The target is a crustacyanin-C1 subunit-like protein from Palaemonidae.

Target sequence: MNVFCPLLFAVLVMGGNAYRKLNIPDYVVPGTCPAINEKQLWEIQKPRLFQMGGIWYQISNTPMEFQPIDKCLQVKYKWDGEGFTTAAMGLSRDGVTMKNEGRLYPMAHDEPRLEITAQHSIPSPLVILDTDFYNYACLYSCMELGGSYMTDMGFVYSRKPQLHQAYQGICDEAFRKAGVDLKRFVKTYQGDTCTYPEGRVDGQMSWMI

Starting minibinder sequence: NAARRRRYRRFRRLLRRVRRRLEGMTIEELKEAIVELLMALKEQKRAKDTQPEGQRLKQQLQDLIDQAIDLLKKKKREQ

Modelled complex:
Amino acid sequence: MNVFCPLLFAVLVMGGNAYRKLNIPDYVVPGTCPAINEKQLWEIQKPRLFQMGGIWYQISNTPMEFQPIDKCLQVKYKWDGEGFTTAAMGLSRDGVTMKNEGRLYPMAHDEPRLEITAQHSIPSPLVILDTDFYNYACLYSCMELGGSYMTDMGFVYSRKPQLHQAYQGICDEAFRKAGVDLKRFVKTYQGDTCTYPEGRVDGQMSWMI
Amino acid sequence: NAARRRRYRRFRRLLRRVRRRLEGMTIEELKEAIVELLMALKEQKRAKDTQPEGQRLKQQLQDLIDQAIDLLKKKKREQ
Repeated sequence: MNVFCPLLFAVLVMGGNAYRKLNIPDYVVPGTCPAINEKQLWEIQKPRLFQMGGIWYQISNTPMEFQPIDKCLQVKYKWDGEGFTTAAMGLSRDGVTMKNEGRLYPMAHDEPRLEITAQHSIPSPLVILDTDFYNYACLYSCMELGGSYMTDMGFVYSRKPQLHQAYQGICDEAFRKAGVDLKRFVKTYQGDTCTYPEGRVDGQMSWMI
Repeated sequence: NAARRRRYRRFRRLLRRVRRRLEGMTIEELKEAIVELLMALKEQKRAKDTQPEGQRLKQQLQDLIDQAIDLLKKKKREQ
């Protein structure tokens, strides 16, 4: 079953609603989103948000049954003064080049969170559970659906195509505290055969100015 | 105000349409309906609407989303 696939067929240039149709995640369970110290995190992170800019590599995520970009995933965040435009590039499971563009901006004034709007997904809140801006980022999205269901996703990003165990441990603990089953995470292949739009670069110093 | 009343009319039409068809929807139609309902719910939440009618519509959207998800899960089990 393919619920997130319009980029695979290159019909996207025409802007038809079929390729831009938004999807719900397949992971939907009873419950509510976990309580996270979002306001405290936001107060610390907001003044430095521009430092999330530049190149990141996905090390692992909590996938759905089908993922549009499965391997060799490089993401560029381009700061514009308020938030980011985002461009994710990589390969599908079948080795097809995939691209997913989006936006990552602060939510409305009284929400201490970001909102990610990407092609083919419902606009979703995003919380940076932990980051040092220079090596790793632990990213979490959770939405309550209706009154009784929730869906969530976790992502581990690194400035390099690999991630030191100490940083992995930080993200593991952050997700564990958020109640995310760590067994849901699947490693993203970022081996030596991967080629990237921006090259195989260390993203640590890749933000603008 | 006029913008708020237009929003309420759109949401009432959406709710009626989905309710009428819910039991007969395919899995793909249910997914599409859930997306429409979620986008409407998000729009209503962003309006920060304190009117009683707005609060009732918000609750109705939430309830119908739950019903659609319940049905979607049931149909997936039957596949």

None of these binders has been made or tested; all structures and binding effects are predictions.

## Candidate 1

Is I34Y+K73V predicted to improve or spoil binding?

Result: It is predicted to spoil it. On binder helix 2, Y34 keeps the contact with target I24 and adds L145. On helix 3, V73 gives up lysine's packing against target V28 and Y149 and its hydrogen bond to the V28 backbone. Binder K42 also loses its salt bridge to target E115. Either substitution could be responsible, and the start remains the running best.

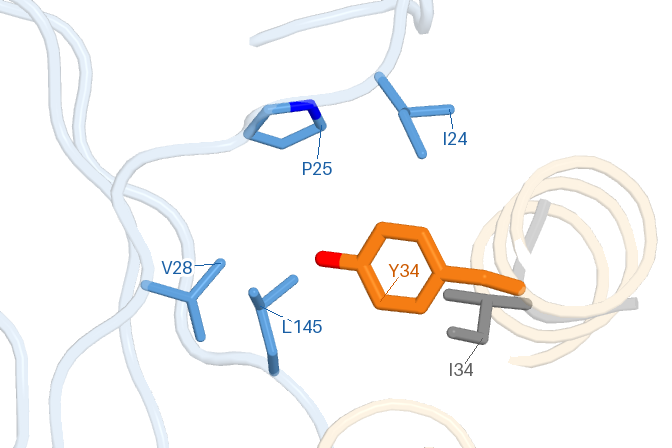
I34Y beside target I24, P25, V28 and L145, with the old side chain gray, the new one orange and target residues blue. Dashes in these pictures mark polar contacts in a single prediction; the description keeps to bonds found in a majority of the models.

## Candidate 2

Is I65L modelled to bind worse than the running best?

Result: Yes, far worse. Binder I65, on helix 3, rests against target G146, whereas the leucine variant cannot be placed reliably. The two side chains are the same size, so shape probably matters here.

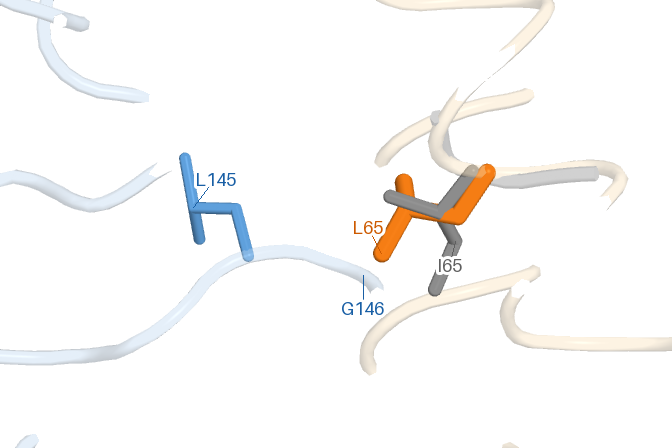
I65L laid onto the earlier pose, beside target L145 and G146.

## Candidate 3

True or false: D66V+L72W would cost the binder some predicted binding.

Result: True, a great deal. Binder D66 lies against target G146, G147 and S148, hydrogen bonding to the latter two, while binder L72 only grazes target I24. The variant has no dependable bound structure. Valine's side chain cannot make those bonds, a plausible cause, but the bulky tryptophan may contribute.

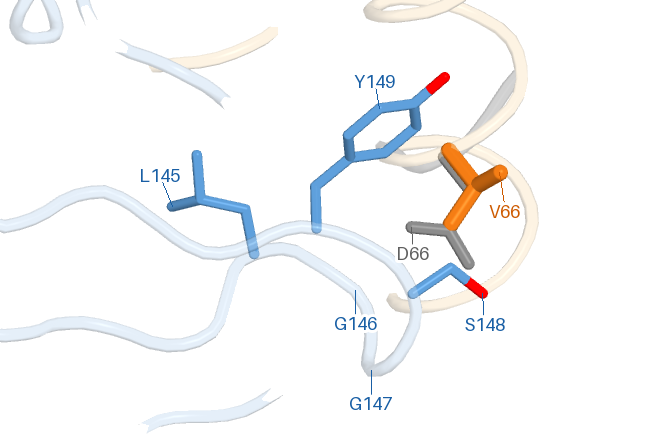
D66V with target residues L145 through Y149.

## Candidate 4

Does Q62F+I65W improve the computed affinity?

Result: No, computed affinity drops sharply. Both original helix 3 residues touch target G146, and with the aromatic pair the binder's placement becomes uncertain. Glycine allows a close backbone approach, which large rings may obstruct.

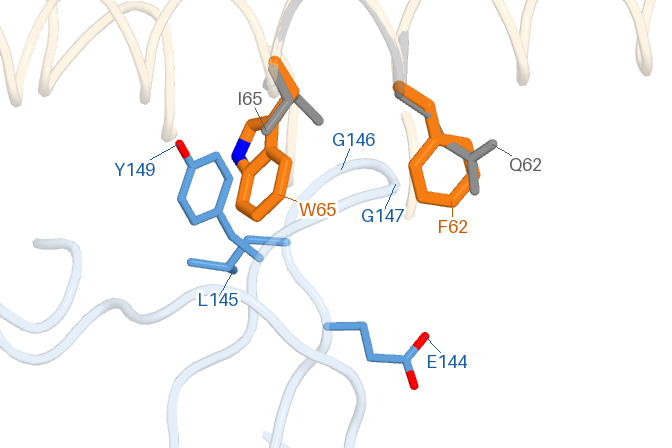
Q62F+I65W laid onto the earlier pose, near target L145, G146 and G147.

## Candidate 5

Is I65T harmful or helpful to the modelled complex?

Result: Helpful, and this becomes the running best. Binder T65 touches target G146 as isoleucine does, and binder Q62 now reaches target G147. Threonine keeps isoleucine's branching near the backbone in a smaller, more polar side chain, which may suit this glycine loop.

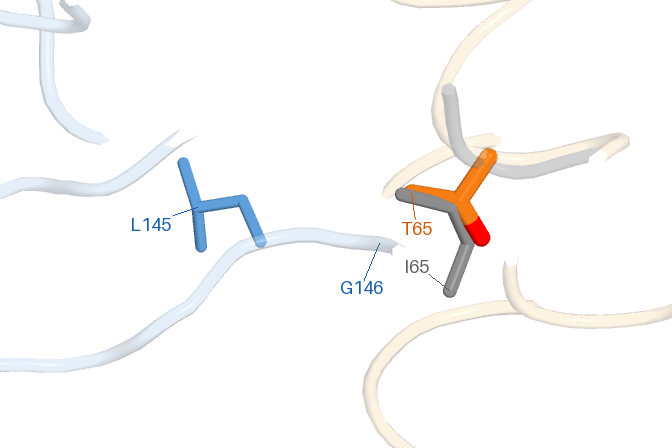
I65T beside target L145 and G146.

## Candidate 6

Can I order I69V without expecting to lose binding?

Result: No, predicted binding drops steeply. Binder I69, on helix 3, spans target L145 and Y149, but valine reaches only Y149. Binder Q62 and K73 also lose their packing against target G147 and V28, respectively. Valine seems too short for this hydrophobic patch, and I69 stays.

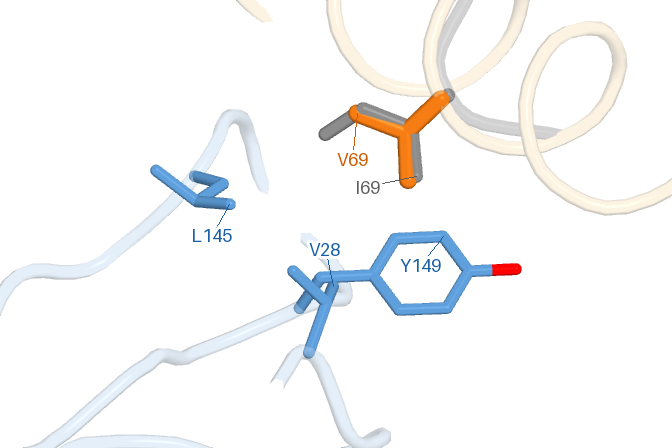
I69V with target V28, L145 and Y149.

## Candidate 7

Does L38V+Q62K tend to improve or spoil predicted binding?

Result: It tends to improve it, and both substitutions join I65T in the running best. On binder helix 2, V38 retains leucine's contact with target L145 and adds I122. Binder K62 lies against target G146 and G147, like glutamine. Binder K42 gains target I122, and binder I69 gains target V28. Closer seating may explain the improvement, though neither substitution can be credited alone.

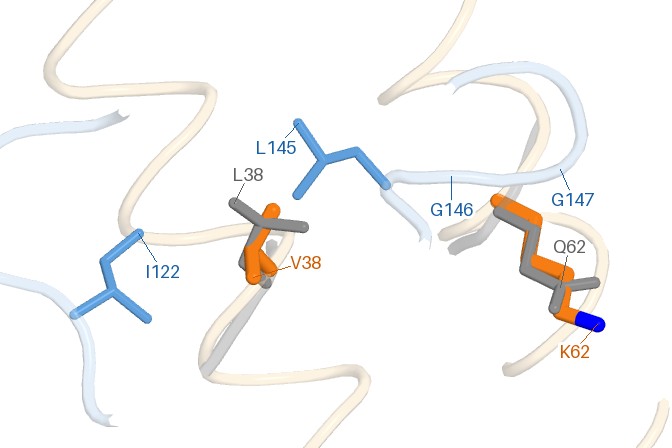
L38V+Q62K with target I122, L145, G146 and G147.

## Candidate 8

Is D66S expected to bind worse than the running best?

Result: Yes, much worse. Binder S66 still hydrogen bonds to the backbone of target G147 and S148, and touches Y149. It loses aspartate's bond to the S148 side chain and its packing along G146 to S148, suggesting that the backbone bonds alone are insufficient.

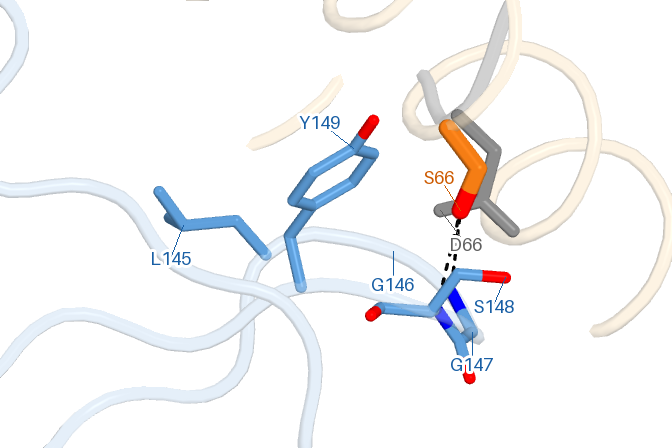
D66S with target residues L145 through Y149.

## Candidate 9

True or false: K42R+D66E would weaken modelled binding.

Result: True, by a wide margin. Binder R42 keeps the contact with target I122 and the bond to the P123 backbone, but loses P123 packing and the E115 salt bridge, which binder R46 takes up. Binder E66 preserves aspartate's hydrogen bonds but leaves target G146. The longer side chains may displace the helices, as binder I34, V35 and K62 each lose a contact too.

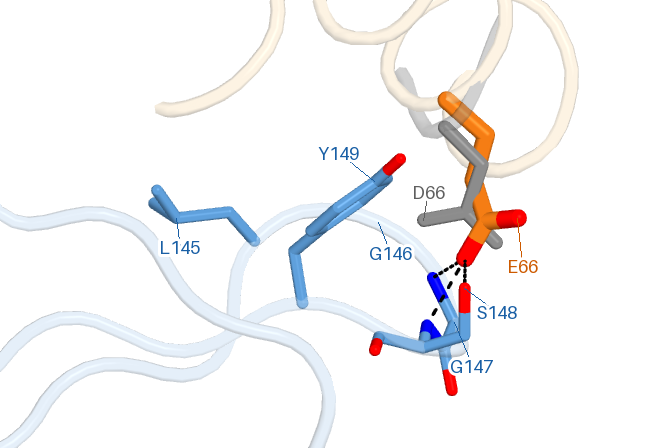
D66E with target residues L145 through Y149.

## Candidate 10

Does T65I+K73L raise the predicted affinity?

Result: No, predicted affinity is steady, and the running best stands. Binder I65 adds target L145 to the G146 contact. Binder L73 keeps target Y149 but loses both packing and hydrogen bonding with V28. Threonine's advantage in candidate 5 makes this tie surprising, and the contacts do not clearly explain it.

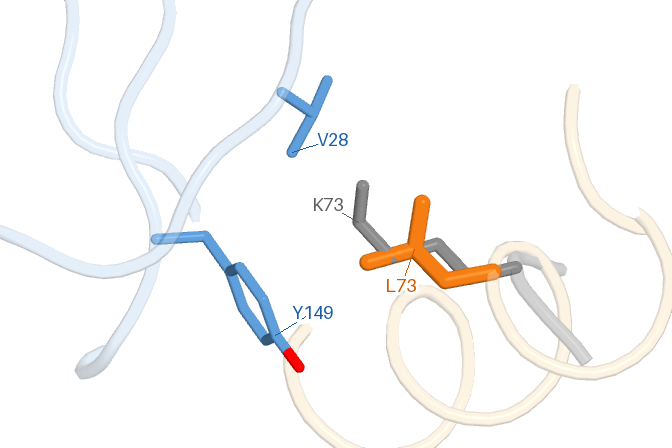
K73L beside target V28 and Y149.

## Candidate 11

Is K42F harmful or helpful to the predicted complex?

Result: Neither; it is roughly neutral and is not kept. Binder F42 trades lysine's contacts with target E115, I122 and P123 for packing against M143, while binder V38 loses target I122. The new hydrophobic contact may offset the missing salt bridge and hydrogen bond.

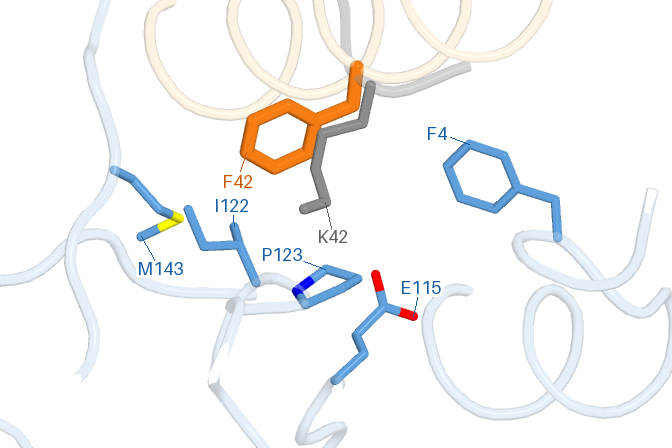
K42F with target E115, I122, P123 and M143.

## Candidate 12

Can I order K62H+T65Y and expect to keep binding?

Result: No, predicted binding falls heavily. Binder K62 and T65 sit against the target's glycine loop, and the variant yields no trustworthy placement. As in candidate 4, rings may crowd the loop, though the two substitutions cannot be judged separately.

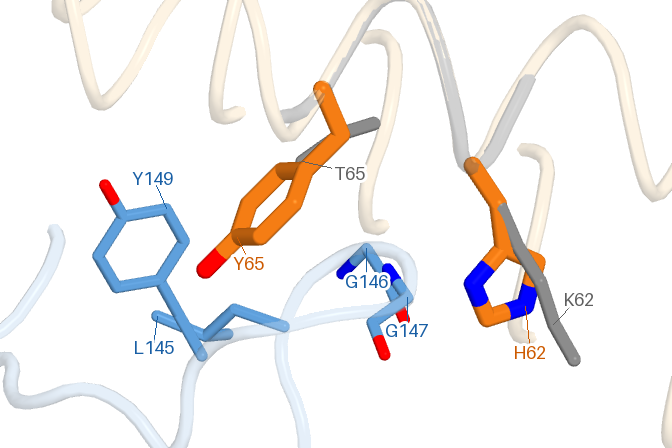
K62H+T65Y laid onto the earlier pose, near target L145, G146, G147 and Y149.

## Candidate 13

Is R5E+K73F computed to improve or spoil binding?

Result: It seems to do neither, and is not carried forward. Binder position 5, on helix 1, has no lasting target contact with either residue. Binder F73 keeps the packing against target V28 and Y149 without lysine's hydrogen bond, which suggests that bond is dispensable.

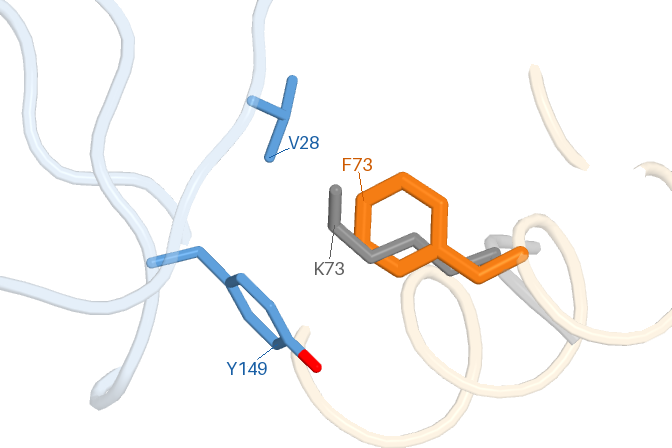
K73F beside target V28 and Y149.

## Candidate 14

Is I69L+K73F predicted to bind worse than the running best?

Result: No, they are comparable, and the running best is unchanged. Binder L69 loses target V28 but still spans L145 and Y149, while binder F73 again rests against target V28 and Y149. Set beside I69V, this suggests that reaching target L145 matters more than branching at binder position 69.

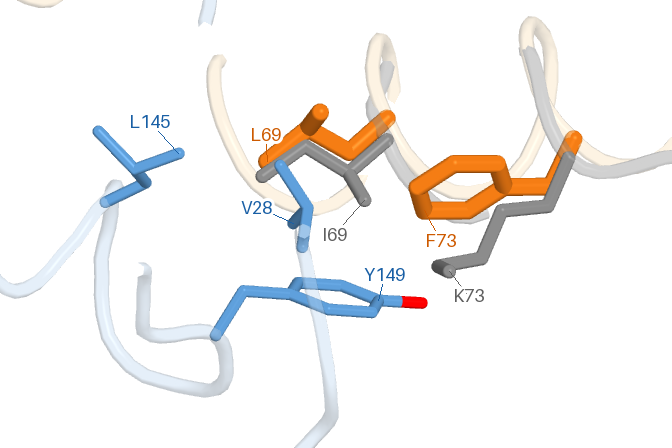
I69L+K73F with target V28, L145 and Y149.

## Candidate 15

True or false: K62L+D66S would reduce predicted binding.

Result: True, greatly. Binder K62 and D66 both lie along target G146 and G147, but this variant's structure is too uncertain to compare contacts. D66S alone is very damaging in the predictions and could account for the loss, leaving the effect of K62L unknown.

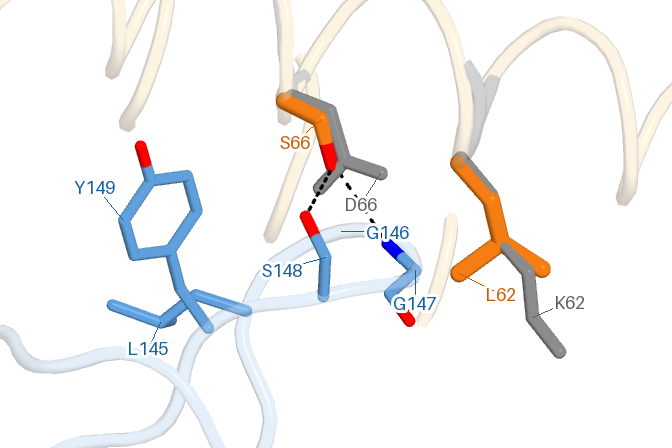
K62L+D66S with target residues L145 through Y149.

## What the target wants

The best design overall is candidate 7, which carries L38V+Q62K+I65T and is predicted to bind far better than the start.

Final sequence: NAARRRRYRRFRRLLRRVRRRLEGMTIEELKEAIVELVMALKEQKRAKDTQPEGQRLKQQLKDLTDQAIDLLKKKKREQ

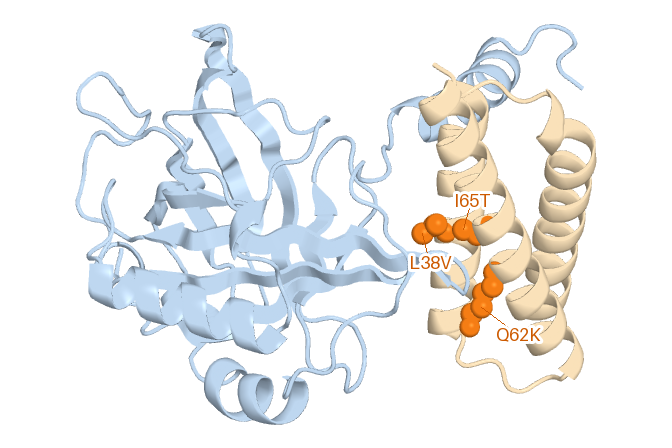
The final complex, with the target pale blue, the binder pale orange and the L38V+Q62K+I65T side chains as orange spheres.

The predictions favor a close fit between binder helix 3 and target L145 through Y149. They prefer aspartate at 66 for both packing and hydrogen bonds, threonine at 65, and a hydrophobic residue at 69 long enough to span target L145 and Y149. Binder D70 adds a hydrogen bond to target Y149, and binder K76 a salt bridge to target D26.

On binder helix 2, hydrophobic I34, V35, V38 and M39 cover target L22, I24, I122, P123 and L145, with binder V38 and K62 favored as a pair. Binder positions 42 and 73 allow more choice: lysine or phenylalanine serves at 42, and phenylalanine or leucine can replace lysine at 73 in the combinations tried.

The clearest substitutions to avoid are I65L, D66S and I69V, each strongly disfavored alone. The predictions also disfavor paired rings at 62 and 65, as well as I34Y+K73V and every combination tried that replaces D66.